# Minibinder side chains against a Pseudomonas DUF3509 protein

The target is a DUF3509 domain-containing protein from Pseudomonas.

Target sequence: MDKYISRFMTETGCQLELERGPTGICFKAISNDGQCLGQRHLSTSQLGNGALVQAVMLDFIAQVRRLLERDGRTIAKPASSLRDNSDPAPGS

Starting minibinder: SHKAIARVLVKTKKKLLKKIKKLKKAGKIAKKQRKAFKKLVYHLDKALNGIEADPEKNINQAFAYLLEIKRAAAPYVYYLTDPVFDAMQ

Folding the sequences together gives this model.
Amino acid sequence: MDKYISRFMTETGCQLELERGPTGICFKAISNDGQCLGQRHLSTSQLGNGALVQAVMLDFIAQVRRLLERDGRTIAKPASSLRDNSDPAPGS
Amino acid sequence: SHKAIARVLVKTKKKLLKKIKKLKKAGKIAKKQRKAFKKLVYHLDKALNGIEADPEKNINQAFAYLLEIKRAAAPYVYYLTDPVFDAMQ
């Protein structure tokens, strides 16, 4: 879990608020100006499923980045933009 | 309910595969991604077919594979899984 929290903040530039409840954990994406950009909930059962946790968290990062791009906000460079400087042209 | 969630999962699968088919036709899906999609869809269908026998396990498994398919189709597919997240809340 800690690696996804760190990755979330690095890749989105947002804070990740965790709210522990009786049925699981709610994750909220908080922008620099304090706006909630989205949330996800993982039940206790789902938290025990490492593949689901990974899929949900990576999906959440991607959606928050998309919201920030739509609003014209500056975010960390996506991996695809770095490819123009370092990657060879992809094969077909 | 598990039945309601299952219906949303199936509907979302159909929408996602329809978009992937369009992306294939437009030449936006690499050959290695096509093999990955086929494998992921097989596992997604297996999980969906098992929901009545073991709802919690197979709903979570189907959801994970659905999200993996969505990520493999990025950046062309956003928000299609929001109804699944809503249904599971």
């Amino acid at each position: 879990m800690d690696k996804y929290i760190s990755r979330f903040m690095t890749e989105t530039g947002c804070q990740l608020e965790l709210e522990r409840g009786p049925t699981g954990i709610c994750f909220k994406a908080i922008s620099n100006d304090g706006q909630c950009l989205g949330q996800r909930h993982l039940s206790t059962s789902q938290l025990g499923n490492g593949a689901l946790v990974q899929a949900v968290m990576l999906d959440f990062i991607a959606q928050v980045r998309r919201l920030l791009e739509r609003d014209g906000r500056t975010i960390a460079k996506p991996a695809s933009s770095l490819r123009d400087n370092s990657d060879p042209a992809p094969g077909s | 309910s598990h039945k309601a969630i299952a219906r949303v999962l199936v509907k979302t699968k159909k929408k996602l595969l329809k978009k992937i088919k369009k992306l294939k036709k437009a030449g936006k899906i690499a050959k290695k991604q096509r093999k990955a999609f086929k494998k992921l869809v097989y596992h997604l269908d297996k999980a969906l077919n098992g929901i009545e026998a073991d709802p919690e396990k197979n709903i979570n498994q189907a959801f994970a594979y659905l999200l993996e398919i969505k990520r493999a189709a990025a950046p062309y597919v956003y928000y299609l899984t929001d109804p699944v997240f809503d249904a599971m809340q």

Every structure and binding outcome here is predicted rather than measured.

## Helix 3 and the loop that follows

The first candidate, Y79L, ranks far lower than the starting design. Binder Y79 sits in the loop after helix 3 and only grazes target Q63, yet with leucine the binder cannot be placed reliably. Leucine lacks tyrosine's ring and hydroxyl, but so faint a contact does not explain the drop. The start remains the working design.

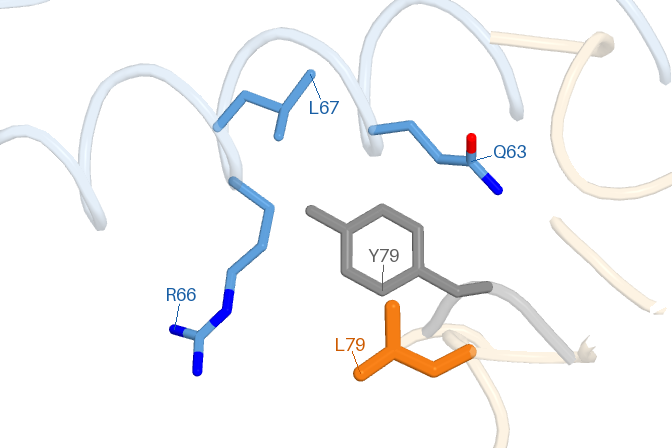
Y79L is overlaid on the earlier pose near target Q63, R66 and L67, with the old side chain gray, the new one orange and target residues blue. Each close-up shows one of several predicted models, with close polar atoms joined by dashes; the text goes by what most predictions agree on, which may be fewer bonds.

R71T is predicted to be very damaging and is set aside. Binder R71, on helix 3, rests against target L58, whereas the threonine variant has no dependable pose. Arginine has a long hydrocarbon stem beneath its charged tip, and the short, branched threonine probably cannot reach the same leucine.

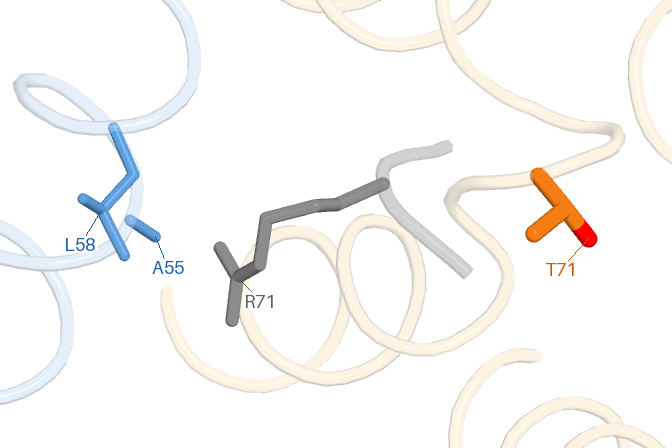
R71T is overlaid on the earlier pose beside target A55 and L58.

A64V outperforms the working design in silico and replaces it. On binder helix 3, A64 touches target L52; valine keeps that contact and adds target A51 as the pose shifts. Its extra methyl groups plausibly cover more of this nonpolar stretch of the target helix.

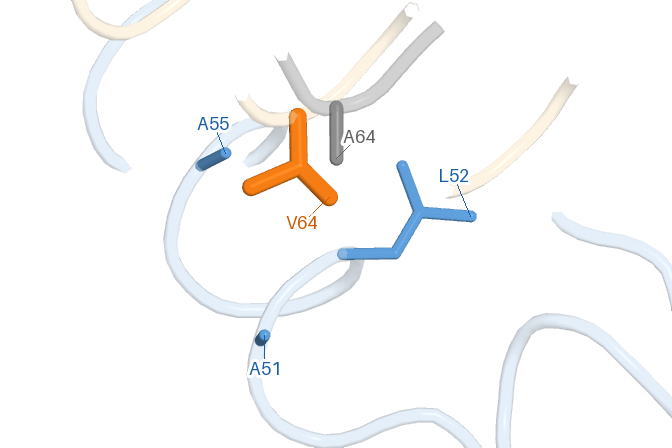
A64V is shown with target A51, L52 and A55.

Y79V, made on top of A64V, is predicted to bind much worse and is dropped. In the shifted pose, binder Y79 brushes target R66, R70 and N85, while valine leaves the binder's placement uncertain. Again, these light contacts offer little explanation.

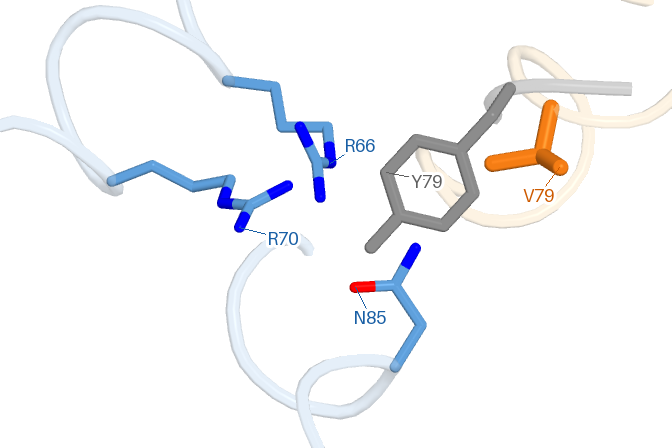
Y79V is overlaid on the earlier pose near target R66, R70 and N85.

## Helix 4 and the adjoining loop

F85W ranks far below the working design. F85, on binder helix 4, lies against target R40 and V56. Tryptophan retains both and adds a hydrogen bond to target D59, but the pose moves. Binder E56 loses its hydrogen bond to target S45, and binder Y78 leaves target R66. Binder K70 gains a hydrogen bond to target Q63 but also approaches the like charge of R66. The larger ring seems to fit at the expense of the wider interface, and F85 stays.

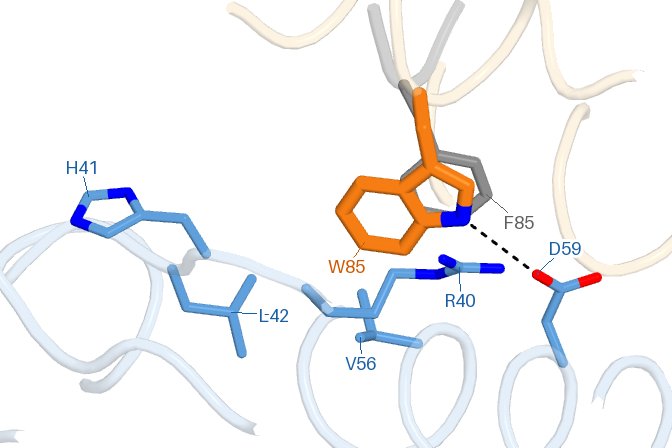
F85W is shown among target R40, H41, L42, V56 and D59.

The candidate E56N/P75L underperforms badly in silico, and neither mutation is kept. Before the change, E56 on binder helix 3 hydrogen-bonds to target S45, and P75 in the binder loop has no stable partner; afterward, no convincing pose emerges. Losing a charged hydrogen-bond acceptor could matter, as could losing proline's backbone rigidity, but the pair does not separate them.

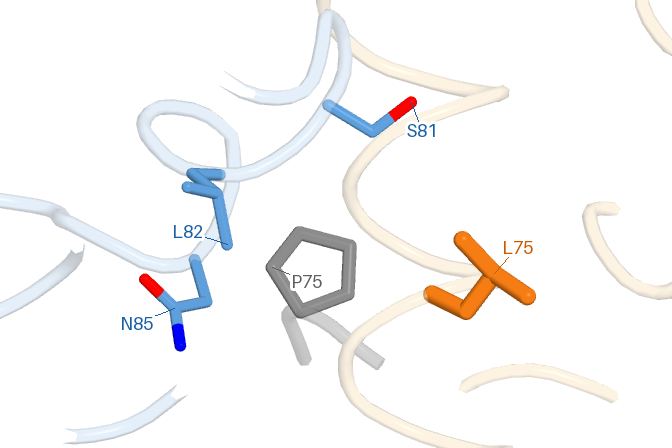
P75L is overlaid on the earlier pose near target S81, L82 and N85.

P75W/Y78N is predicted to bind worse and is not carried forward. In a shifted pose, binder W75 skims target A62, R66 and N85, where proline made no lasting contact. Binder N78 still meets target R66, although a small amide offers arginine less surface than an aromatic ring does. That loss or a change in loop shape may be responsible.

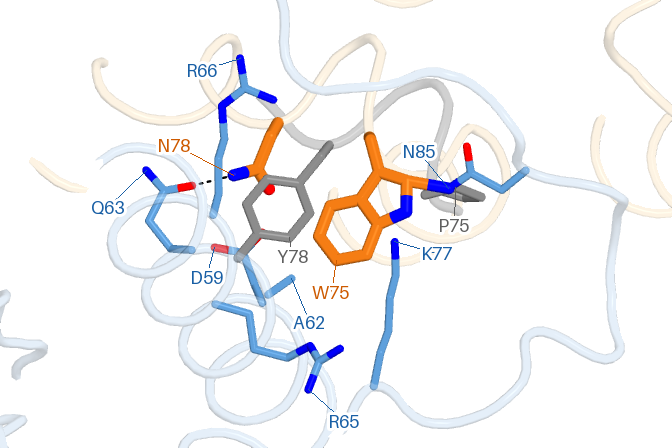
P75W/Y78N is shown with nearby target residues, including A62, R66 and N85.

With R71H/Y79H, the design ranks far lower, so both are discarded. The binder moves: its position 71 trades packing against target L58 for a glancing contact with target S80, and its position 79 now grazes target Q63 instead of R66, R70 and N85. Losing L58 would fit the R71T result, though either histidine could contribute.

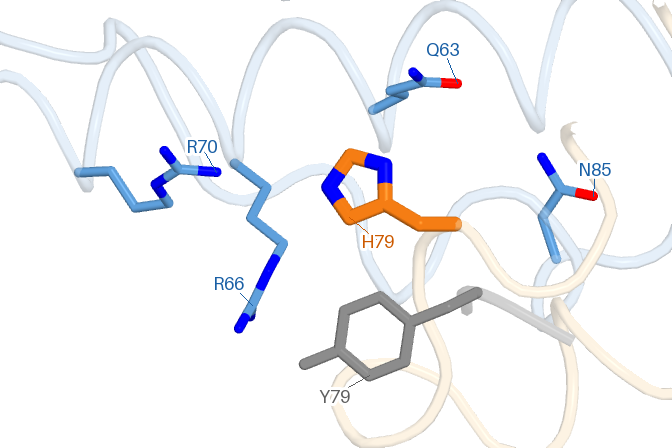
Y79H is shown with target Q63, R66, R70 and N85.

T81I is predicted to be highly damaging and is left behind. T81, on binder helix 4, lightly touches target D59, and the isoleucine variant finds no reliable placement. A hydroxyl suits a neighboring carboxylate, whereas a larger hydrocarbon may crowd it and exclude water without offering a hydrogen bond.

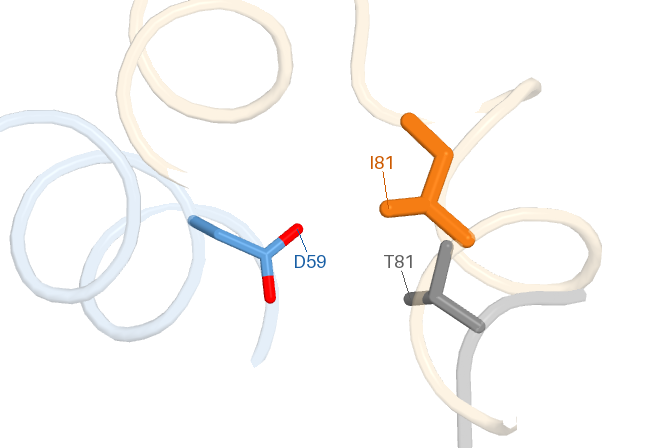
T81I is overlaid on the earlier pose beside target D59.

## Along the target helix from A51 to L58

A36K/E68R ranks higher, and both mutations join A64V in the working design. Position 36, on binder helix 2, has no persistent target contact as either residue. On helix 3, binder E68 has none either, but R68 just reaches target A51. Binder R71 also comes near target R7, a like-charge pairing that would not normally help. The contacts do not explain the gain; the binder's more positive charge might, but neither mutation can be credited alone.

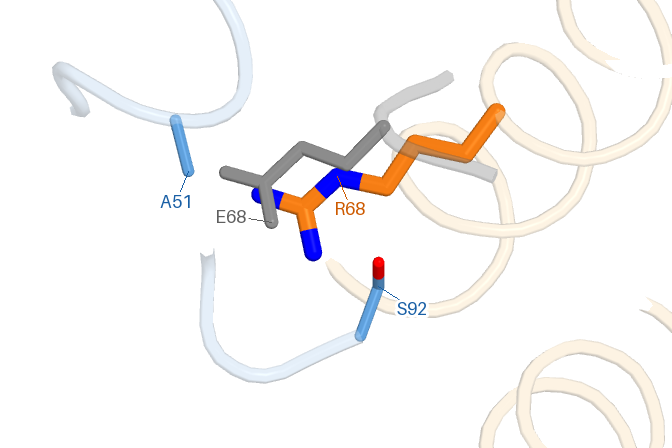
E68R is shown near target A51 and S92.

F85L underperforms the new working design by a wide margin in silico and is rejected. Leucine keeps the contact with target R40 but loses target V56. As the pose shifts, binder E56 and F63 part from target S45 and L52, respectively, and binder R71 moves away from target R7. Together with F85W, this suggests a site sensitive to size and shape, where being hydrophobic is not enough.

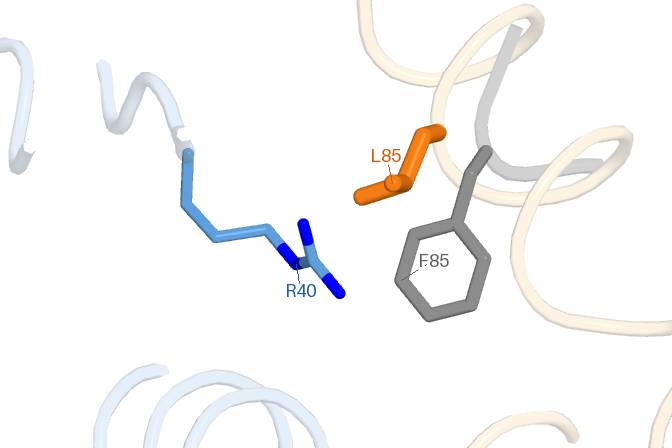
F85L is shown beside target R40, with the old binder overlaid on the new pose.

For L40M/R71E, predicted binding is far worse, and the working design stands. Binder position 40, on helix 2, has no regular target contact before or after. Binder E71, in an altered pose, holds no steady contact, giving up both the packing against target L58 and the proximity to target R7. Reversing a charge near R7 looks attractive on paper, but no salt bridge forms. Lost packing is a likely cause, though L40M is not tested separately.

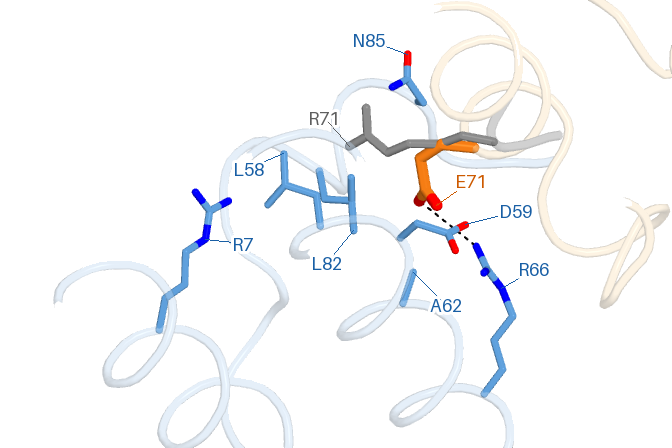
R71E is shown with target residues including R7, L58 and D59.

## Around target R40, D59 and Q63

Y79V/L80D is predicted to be advantageous, and the pair enters the working design. Binder Y79 by now lies against target Q63 and R66. Valine gives up those contacts, and binder position 80 has no settled partner as either leucine or aspartate. The pose shifts, however, and D82 on binder helix 4 gains a salt bridge to target R40, so the altered loop may seat that helix better.

Y79V ranked far lower earlier, in a design lacking both L80D and A36K/E68R. A mutation's effect can evidently depend on the surrounding sequence.

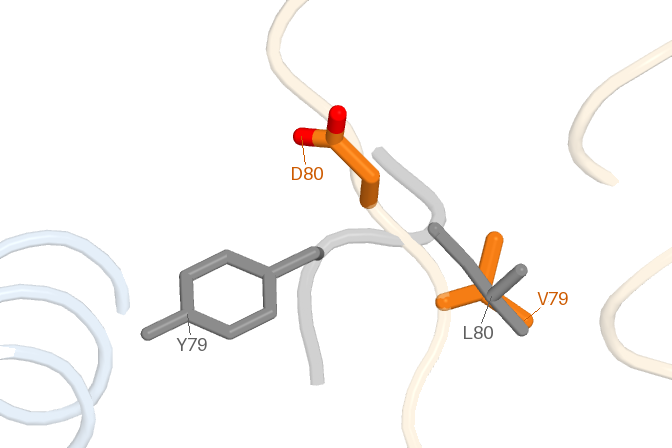
Y79V/L80D is shown with the old binder overlaid on the new pose and no target residue close enough to draw.

F85I/Q89L ranks lower and is not retained. Binder I85 keeps target R40 but loses V56, while the binder's terminal residue 89 moves from target H41 to V56. In the shifted pose, binder F63 also reaches V56, and binder M88 gains a backbone hydrogen bond with target Q46. However, binder E56 and N60 lose their hydrogen bonds to target S45 and Q46, and the D82 salt bridge breaks. The new contacts apparently do not repay these polar losses.

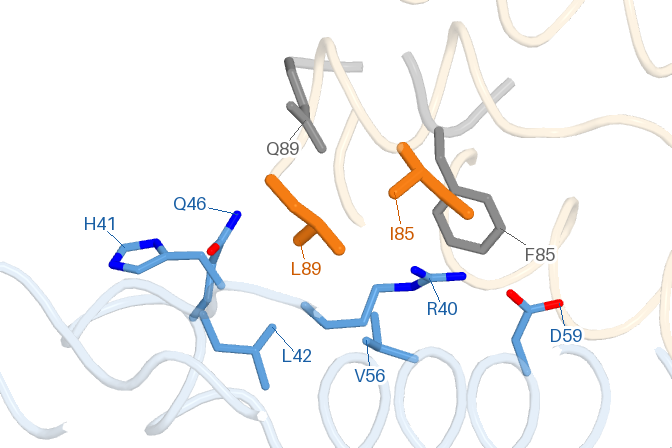
F85I/Q89L is shown near target R40, H41, Q46 and V56, with the old binder overlaid on the new pose.

L67R/P75S underperforms severely in silico, leaving the working design unchanged. L67, on binder helix 3, nestles against target A55, V56 and D59. Arginine exchanges V56 for target L58 and hydrogen-bonds to its backbone, while binder S75 loses proline's faint contact with target P90.

The binder shifts, bringing its F63 onto target A55 and V56 and its D82 near the like charge of target D59. Binder K70 and R71 stop packing against target D59 and L58, and binder E56 loses target S45. A long, charged residue may disrupt this largely nonpolar patch, although P75S could share the blame.

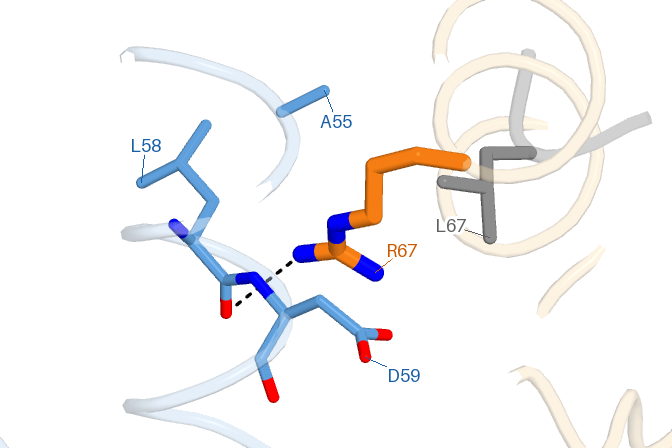
L67R is shown with target A55, L58 and D59, with the old binder overlaid on the new pose.

R71S/D82N is predicted to bind much worse and is not adopted. Binder R71 had rested on target L58 near R7, and binder D82 had formed a salt bridge with target R40 and a hydrogen bond with target Q63. Neither replacement maintains a contact, and the shifted binder also loses the bond from its E56 to target S45. Serine lacks reach and asparagine lacks charge, so both may contribute.

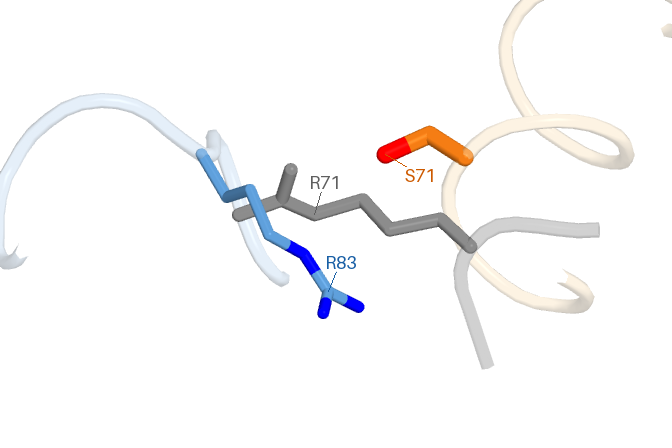
R71S is shown near target R83, with the old binder overlaid on the new pose.

## The whole interface

The best design carries A36K/A64V/E68R/Y79V/L80D. It ranks far higher than the start, and its interface is predicted with confidence.

Final sequence: SHKAIARVLVKTKKKLLKKIKKLKKAGKIAKKQRKKFKKLVYHLDKALNGIEADPEKNINQAFVYLLRIKRAAAPYVYVDTDPVFDAMQ

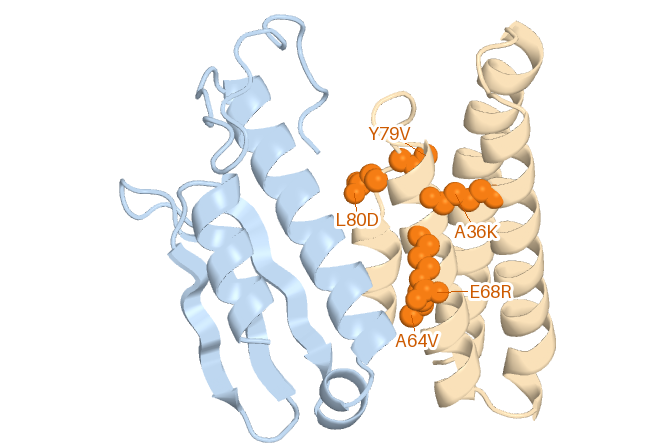
The final complex shows the target in pale blue and the binder in pale orange, with side chains that differ from the start as orange spheres.

The predictions favor a nonpolar face on binder helix 3: F63 against target L52, a compact valine at 64 against A51 and L52, and L67 against A55, V56 and D59. They also favor arginine's long reach at binder 71 toward target L58, and phenylalanine at binder 85 spanning target R40 and V56. At the edges, binder Y78 and Q89 rest on target R66 and H41.

Around this packing, the models favor matched polar partners. Binder E56 and N60 hydrogen-bond to target S45 and Q46. Target D59 takes a salt bridge from binder K70 and a hydrogen bond from binder T81, while the acidic binder D82 pairs with target R40 and Q63.

On the binder, the predictions argue against shortening R71, resizing F85 or making T81 hydrophobic. Paired mutations also caution against charging position 67, neutralizing E56 or D82, and replacing P75. Replacing Y79 is favored only in the candidate that also carries L80D, so changes in this loop are best judged together, by their effect on the whole predicted interface.